Substitutions in a minibinder against a Catalinimonas DUF2459 domain-containing protein

The target is a DUF2459 domain-containing protein from Catalinimonas, possibly a single domain of it.

Target sequence: MSANAQDQQIYVVSQGWHSGLVVPSSCIADSLWPEKHDYSEYEHIQIGWGDKDFYQNPGFSIWYGAKAVLWPTKSALQVLGLHQLSNLQYYANETVLLQASQAQYTSLCKFLLTQFQQNDSARFIPLKEGLYQNSHFFLGEQSYYFPKNSNVWTASALKHAGFDLTPIWYQSQRSLLKRMKKEGKLVYSKKE

Starting binder sequence: MSAKEYKETLKKFLKDILERLDEEIEPEDKQILISALEILKDHIGDDDPDIAKLIDEAIDGLRS

Predicted starting complex, target first:
């Protein structure tokens, strides 16, 4: 039998025009969270990525206002704490369950860590409160620039988790979730 | 990221698009890429003829 005796469950989710990943909070070392925004307290966290100013200000919700975000800008990550996975039914349009080996999961967690900027005390740098209850924005390490939008970023993270996809093709959350249903199982979608 | 670094990164992405046009790409993703490439060309294409050419090739390939 293969050496893959234990698989880790992860989820890709859609919310409006955005996508995100849901992982156990242990994916990120507890010490990296600032005291006021300690996401190690949650069983799971959802992480999304986007332009620092656009993502934090929902009045600018055109995903590809290409006029708005073509040039490199700073990025931010929105972290949402989940006390239980069933809460996804209130935040996500679709939720797809994926299986990753422990090695693939470790690779994903390492990638996610690199996406947050750290301060001199080796902690993530909080920005403003997130768009949802129990959520907060953190300063991103990477620049936000074409062709890498929020959905392409989610696809890139999934590639680090071992999924075989070409991230730049997944400009929309619809195409990304459609692709990931081939790899996993739709466990939930919001009623119309 | 400097302007020079961005231009090099963009050239790599454009060439990657051109090499992968035979992959399955949803029509909505193609249109999103084309729209962004047209705006990008308008903003930086006059400054760098090599990028402008790569952008045109990518748009033509995505429209095919």
């Amino acid at each position: 039998m293969s050496a893959n005796a234990q698989d880790q469950q992860i989820y890709v989710v859609s919310q409006g025009w955005h996508s995100g990943l849901v992982v156990p909070s242990s994916c990120i070392a507890d010490s990296l969270w600032p005291e006021k925004h300690d996401y190690s307290e949650y069983e799971h966290i959802q992480i999304g990525w986007g332009d620092k100013d656009f993502y934090q200000n929902p009045g600018f919700s055109i995903w590809y206002g290409a006029k708005a975000v073509l040039w490199p800008t700073k990025s931010a990550l929105q972290v949402l704490g989940l006390h239980q996975l069933s809460n996804l039914q209130y935040y996500a349009n679709e939720t797809v369950l994926l299986q990753a080996s422990q090695a693939q999961y470790t690779s994903l967690c390492k990638f996610l860590l690199t996406q947050f900027q750290q301060n001199d005390s080796a902690r993530f740098i909080p920005l403003k409160e997130g768009l949802y209850q129990n959520s907060h924005f953190f300063l991103g390490e990477q620049s936000y620039y074409f062709p890498k939008n929020s959905n392409v970023w989610t696809a890139s993270a999934l590639k680090h988790a071992g999924f075989d996809l070409t991230p730049i093709w997944y400009q929309s959350q619809r195409s990304l979730l459609k692709r990931m249903k081939k790899e996993g199982k739709l466990v939930y979608s919001k009623k119309e | 990221m400097s302007a020079k670094e961005y231009k090099e990164t963009l050239k790599k992405f454009l060439k990657d698009i051109l090499e992968r046009l035979d992959e399955e790409i949803e029509p909505e993703d193609k249109q999103i890429l084309i729209s962004a490439l047209e705006i990008l060309k308008d903003h930086i294409g006059d400054d760098d003829p090599d990028i402008a050419k790569l952008i045109d090739e990518a748009i033509d390939g995505l429209r095919s």

Every structure, gain, loss and neutral result below is computed rather than measured.

Trial 1. The I39M substitution is predicted to leave affinity about the same. In the binder's second helix, I39 packs against target A66 and L70. Methionine keeps A66 and exchanges L70 for V69, apparently an even trade of hydrophobic contacts. The starting design remains the running best.

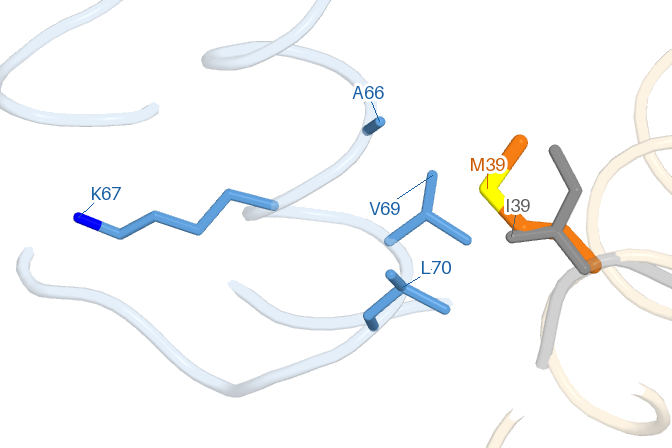
I39M near target A66, K67, V69 and L70, with the old side chain in gray, the new one in orange and target residues in blue. In every panel, a dashed line is a polar contact in that particular model; the text goes by what most predictions agree on, which may be fewer bonds.

Trial 2. Modelling D29A suggests much poorer binding. D29, in the second helix, rests against target W169 and Q171 and hydrogen-bonds to S175 and the backbone of Q171 and S172. Alanine retains only the Q171 packing. The lost hydrogen bonds probably far outweigh a new contact between binder I32 and target W63.

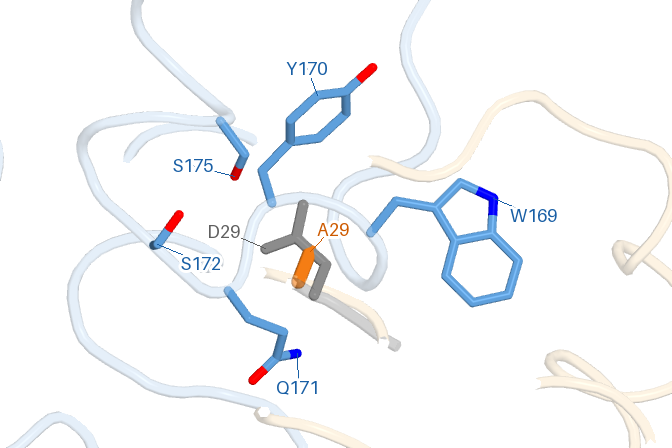
D29A near target W169, Y170, Q171, S172 and S175.

Trial 3. The affinity prediction for I39L shows no real departure from the running best. Leucine gives up isoleucine's contacts with target A66 and L70 and touches V69 instead. Together with the methionine result, this suggests that the exact shape of the hydrophobic side chain matters little here.

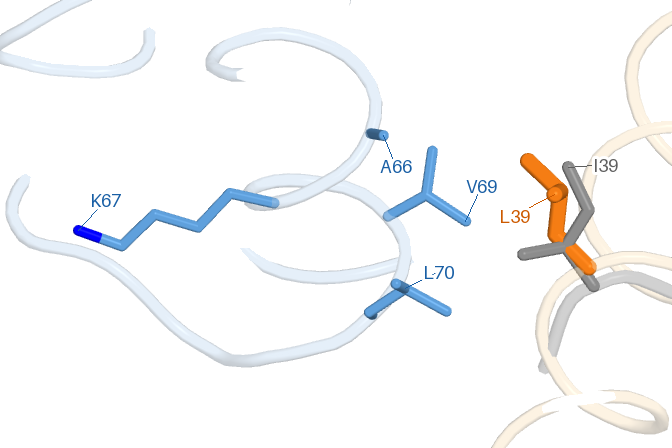
I39L near target A66, K67, V69 and L70.

Trial 4. I32F weakens predicted binding. Isoleucine and phenylalanine both lie against target Q171 from the second helix, so the contacts do not explain the decline. The larger, rigid ring may fit less comfortably, and I32 stays.

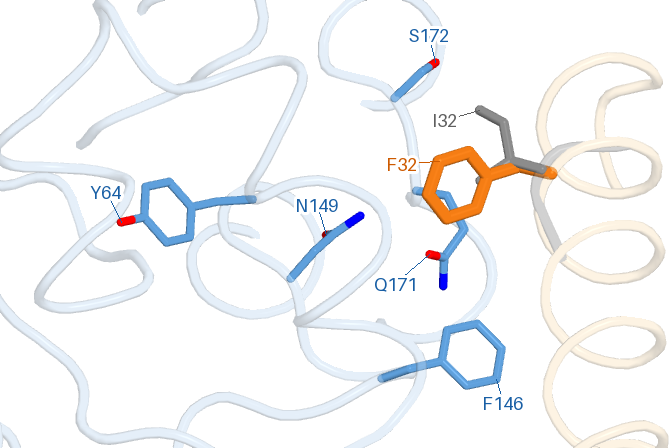
I32F near target Y64, F146, N149, Q171 and S172.

Trial 5. For computed binding, Y6H is inconsequential. Y6, in the first helix, packs against target P72 and Y145. Histidine keeps P72 and loses Y145, but reaches W71 and hydrogen-bonds to the L70 backbone. The smaller polar ring seems to recover what it gives up, and is not carried forward.

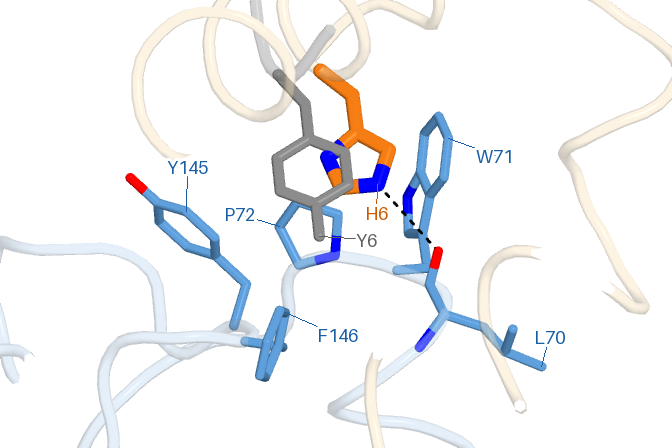
Y6H near target L70, W71, P72, Y145 and F146.

Trial 6. The D29P substitution compromises predicted affinity. Proline touches target S175 but makes none of aspartate's hydrogen bonds, the likely cause of the decline. Nearby, binder E23 stops packing against target W169, and binder E26 against target S175. The cost is smaller than with alanine, perhaps because proline is tolerated near the start of a helix.

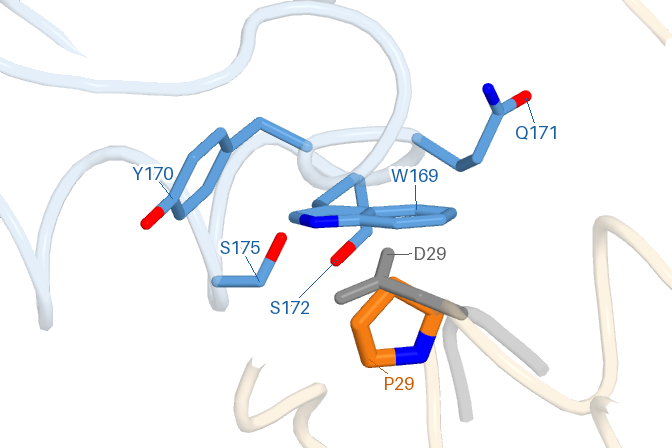
D29P near target W169, Y170, Q171, S172 and S175.

Trial 7. Modelling I25V suggests better binding. This residue sits in the loop between the first two helices and contacts target W169 both before and after. The new contacts arise elsewhere, with binder I32 reaching target W63 and binder L62, in the third helix, reaching W169. Trimming one carbon may let the binder settle more closely around that tryptophan. The I25V design becomes the running best.

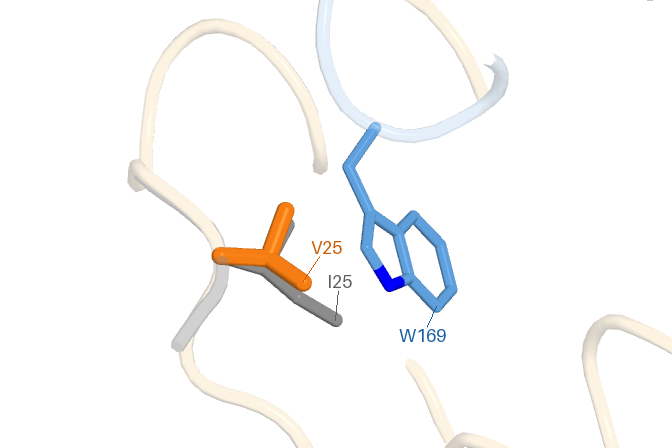
I25V beside target W169.

Trial 8. The affinity prediction for L37V shows a steep decline from the running best. Valine still touches target F146 from the second helix, but binder L10, I32 and L62 lose target F146, Y64 and W169, respectively. Binder I39 gains target A66 and L70, and binder E26 forms a salt bridge with target R174. These scattered changes suggest that the shorter, β-branched side chain shifts how the helices sit on the target.

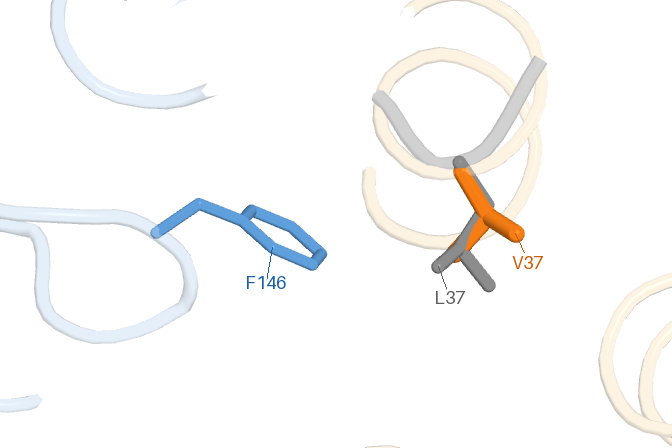
L37V beside target F146.

Trial 9. D29R greatly weakens predicted binding, and the model cannot place the binder reliably, so the new contacts are unknown. A long, positively charged side chain is presumably a poor replacement for a short carboxylate that accepts hydrogen bonds from the target's Q171–S172 backbone and S175.

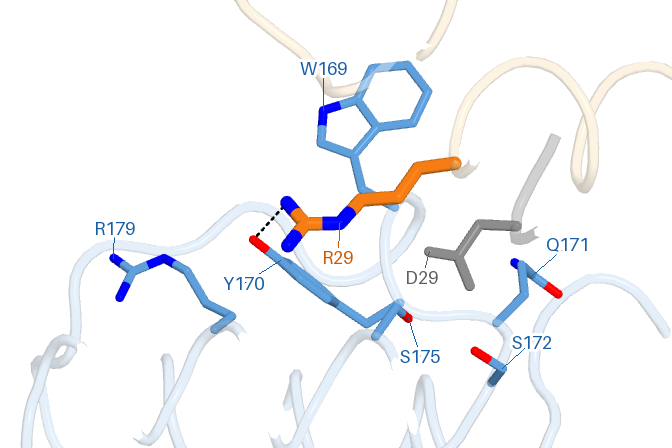
D29R near target W169, Y170, Q171, S172, S175 and R179.

Trial 10. For computed binding, R20S is very harmful. R20, in the first helix, lies against target T166 and W169, whereas serine touches only W169. Binder I32 also loses target W63 and Y64. Arginine's length probably lets it cover a stretch of surface that serine cannot span.

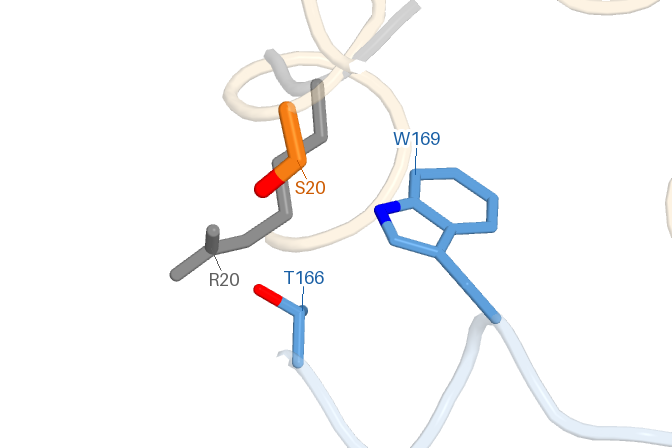
R20S near target T166 and W169.

Trial 11. The A36G substitution boosts predicted affinity. A36, in the second helix, packs against target F146, while glycine only grazes F146 and V69. Binder Y6 gains a hydrogen bond to the F146 backbone, although binder L10 loses F146 and binder I32 loses target W63. Glycine usually destabilizes a helix, but removing the methyl group may allow a fit that favors the new bond. The running best is now I25V/A36G.

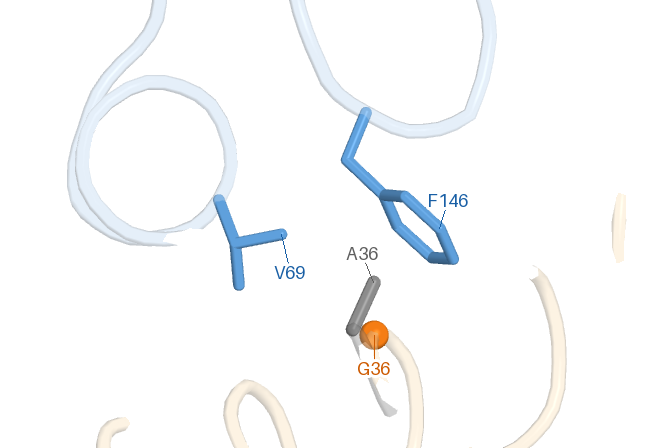
A36G near target V69 and F146.

Trial 12. Modelling E24P suggests essentially unchanged binding. E24, in the loop after the first helix, has no lasting contact with the target, and proline merely brushes target W169. The position seems peripheral enough to tolerate both a lost charge and a stiffer backbone. E24 stays.

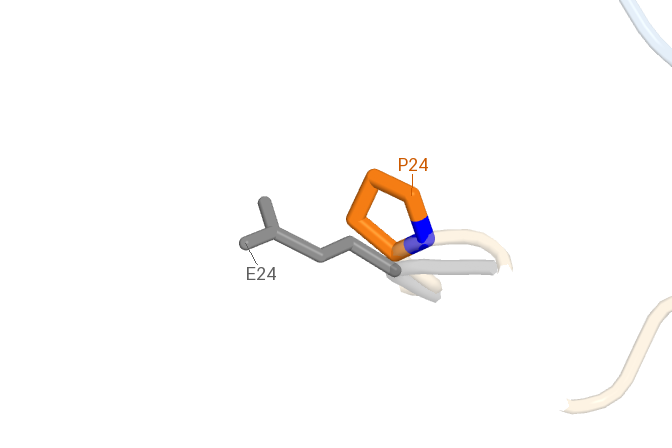
E24P, with no target residue close enough to be drawn.

Trial 13. The affinity prediction for R20Q shows a decline from the running best. R20 now hydrogen-bonds to target T166 as well as packing against T166 and W169. Glutamine keeps the hydrogen bond and the W169 contact but loses the T166 packing, while binder I44 gains target W71. The milder loss than with serine fits a need for reach, though arginine's charge may also matter.

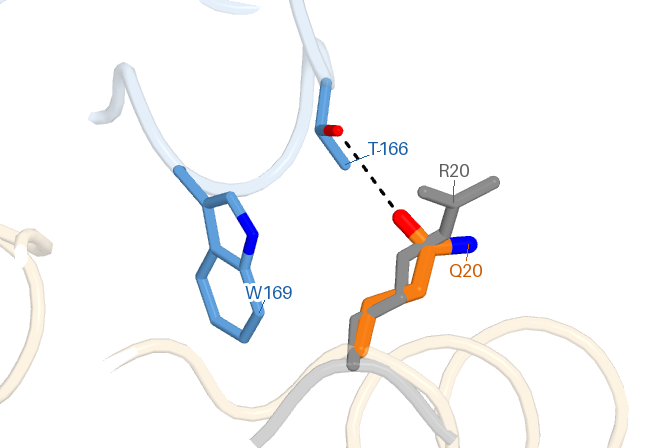
R20Q near target T166 and W169.

Trial 14. D29Y sharply weakens predicted binding and leaves the binder's placement uncertain. Tyrosine can form hydrogen bonds, but its hydroxyl sits at the end of a bulky ring, probably too far out to replace aspartate's bonds to target Q171, S172 and S175.

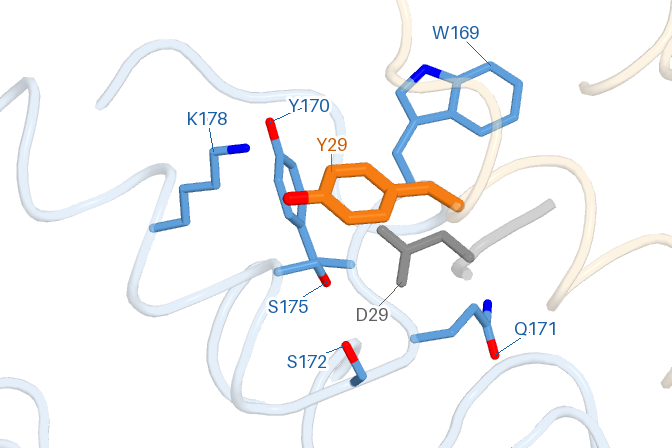
D29Y near target W169, Y170, Q171, S172, S175 and K178.

Trial 15. For computed binding, D29H is highly damaging, again with no dependable model of the complex. Histidine is smaller than tyrosine and still polar, yet it lacks the negative charge and paired oxygens that aspartate offers target Q171, S172 and S175. Polarity alone appears insufficient here.

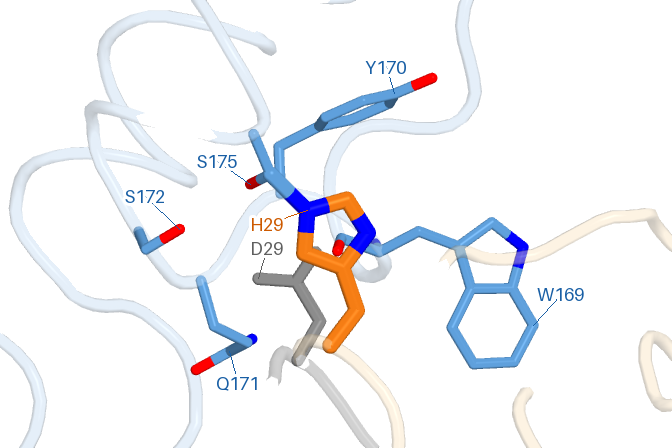
D29H near target W169, Y170, Q171, S172 and S175.

Trial 16. The L33E substitution severely compromises predicted affinity. From the second helix, L33 packs against target F146, W169 and Q171. Glutamate keeps the last two and adds a hydrogen bond to Q171, but loses F146. That bond probably cannot repay the lost hydrophobic contact and the cost of placing a charge among aromatic rings.

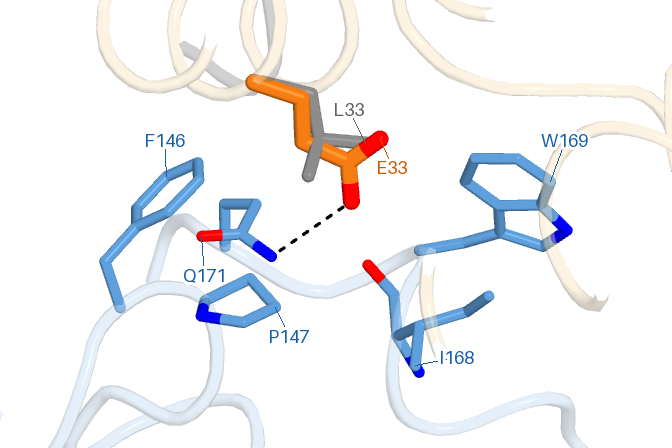
L33E near target F146, P147, I168, W169 and Q171.

Trial 17. Modelling A3K suggests little change in binding. At the start of the first helix, alanine and lysine both touch target W71. Lysine finds no additional partner, and its charged tip may simply point into solvent. A3 stays.

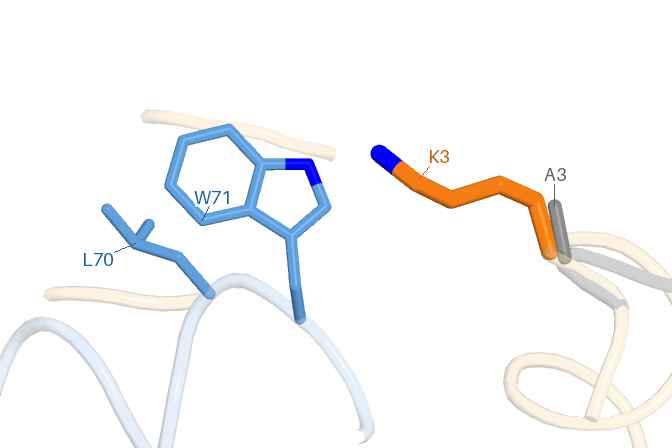
A3K near target L70 and W71.

Trial 18. The affinity prediction for Y6E shows a large drop from the running best. Y6 packs against target P72 and Y145 and hydrogen-bonds to the F146 backbone. Glutamate keeps only P72, which binder M1 no longer touches. Since histidine is tolerated in the starting design, the site seems to prefer a ring that can donate a hydrogen bond, and a carboxylate offers neither feature.

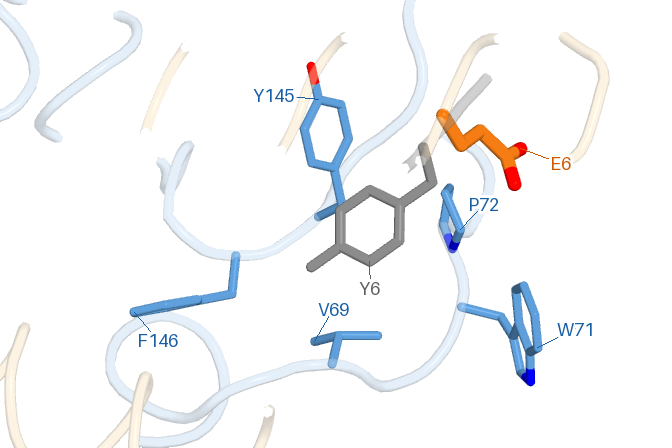
Y6E near target V69, W71, P72, Y145 and F146.

The best design overall is I25V/A36G, predicted with a confident interface to bind much better than the starting design.

Final binder sequence: MSAKEYKETLKKFLKDILERLDEEVEPEDKQILISGLEILKDHIGDDDPDIAKLIDEAIDGLRS

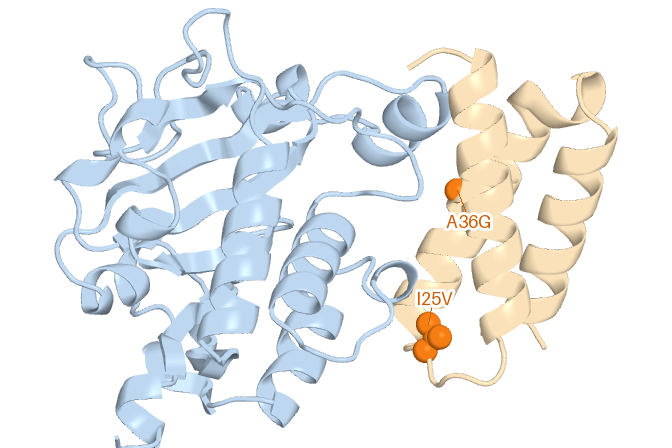
The final complex, with the target in pale blue, the binder in pale orange and the substituted positions 25 and 36 as orange spheres.

The predictions favor a binder that combines a precise polar anchor with hydrophobic packing around target Y145, F146 and W169. The anchor is binder D29, hydrogen-bonded to target S175 and the Q171–S172 backbone, and all five replacements fare worse. The packing favors leucine at binder positions 33 and 37, both against target F146. Position 20 does best with arginine along target T166 and W169, and position 6 with tyrosine or histidine beside target P72. Binder F13, I17, E23, E26 and E28 also line the modelled interface, but their preferences are untested.

Smaller side chains are favored at two binder positions, valine at 25 beside target W169 and glycine at 36 beside target F146. Positions 3, 24 and 39 tolerate the substitutions tried without a predicted gain. The predictions argue against replacing D29, shortening R20 or L37, putting phenylalanine at 32, or introducing glutamate at 6 or 33 next to the target's aromatic residues.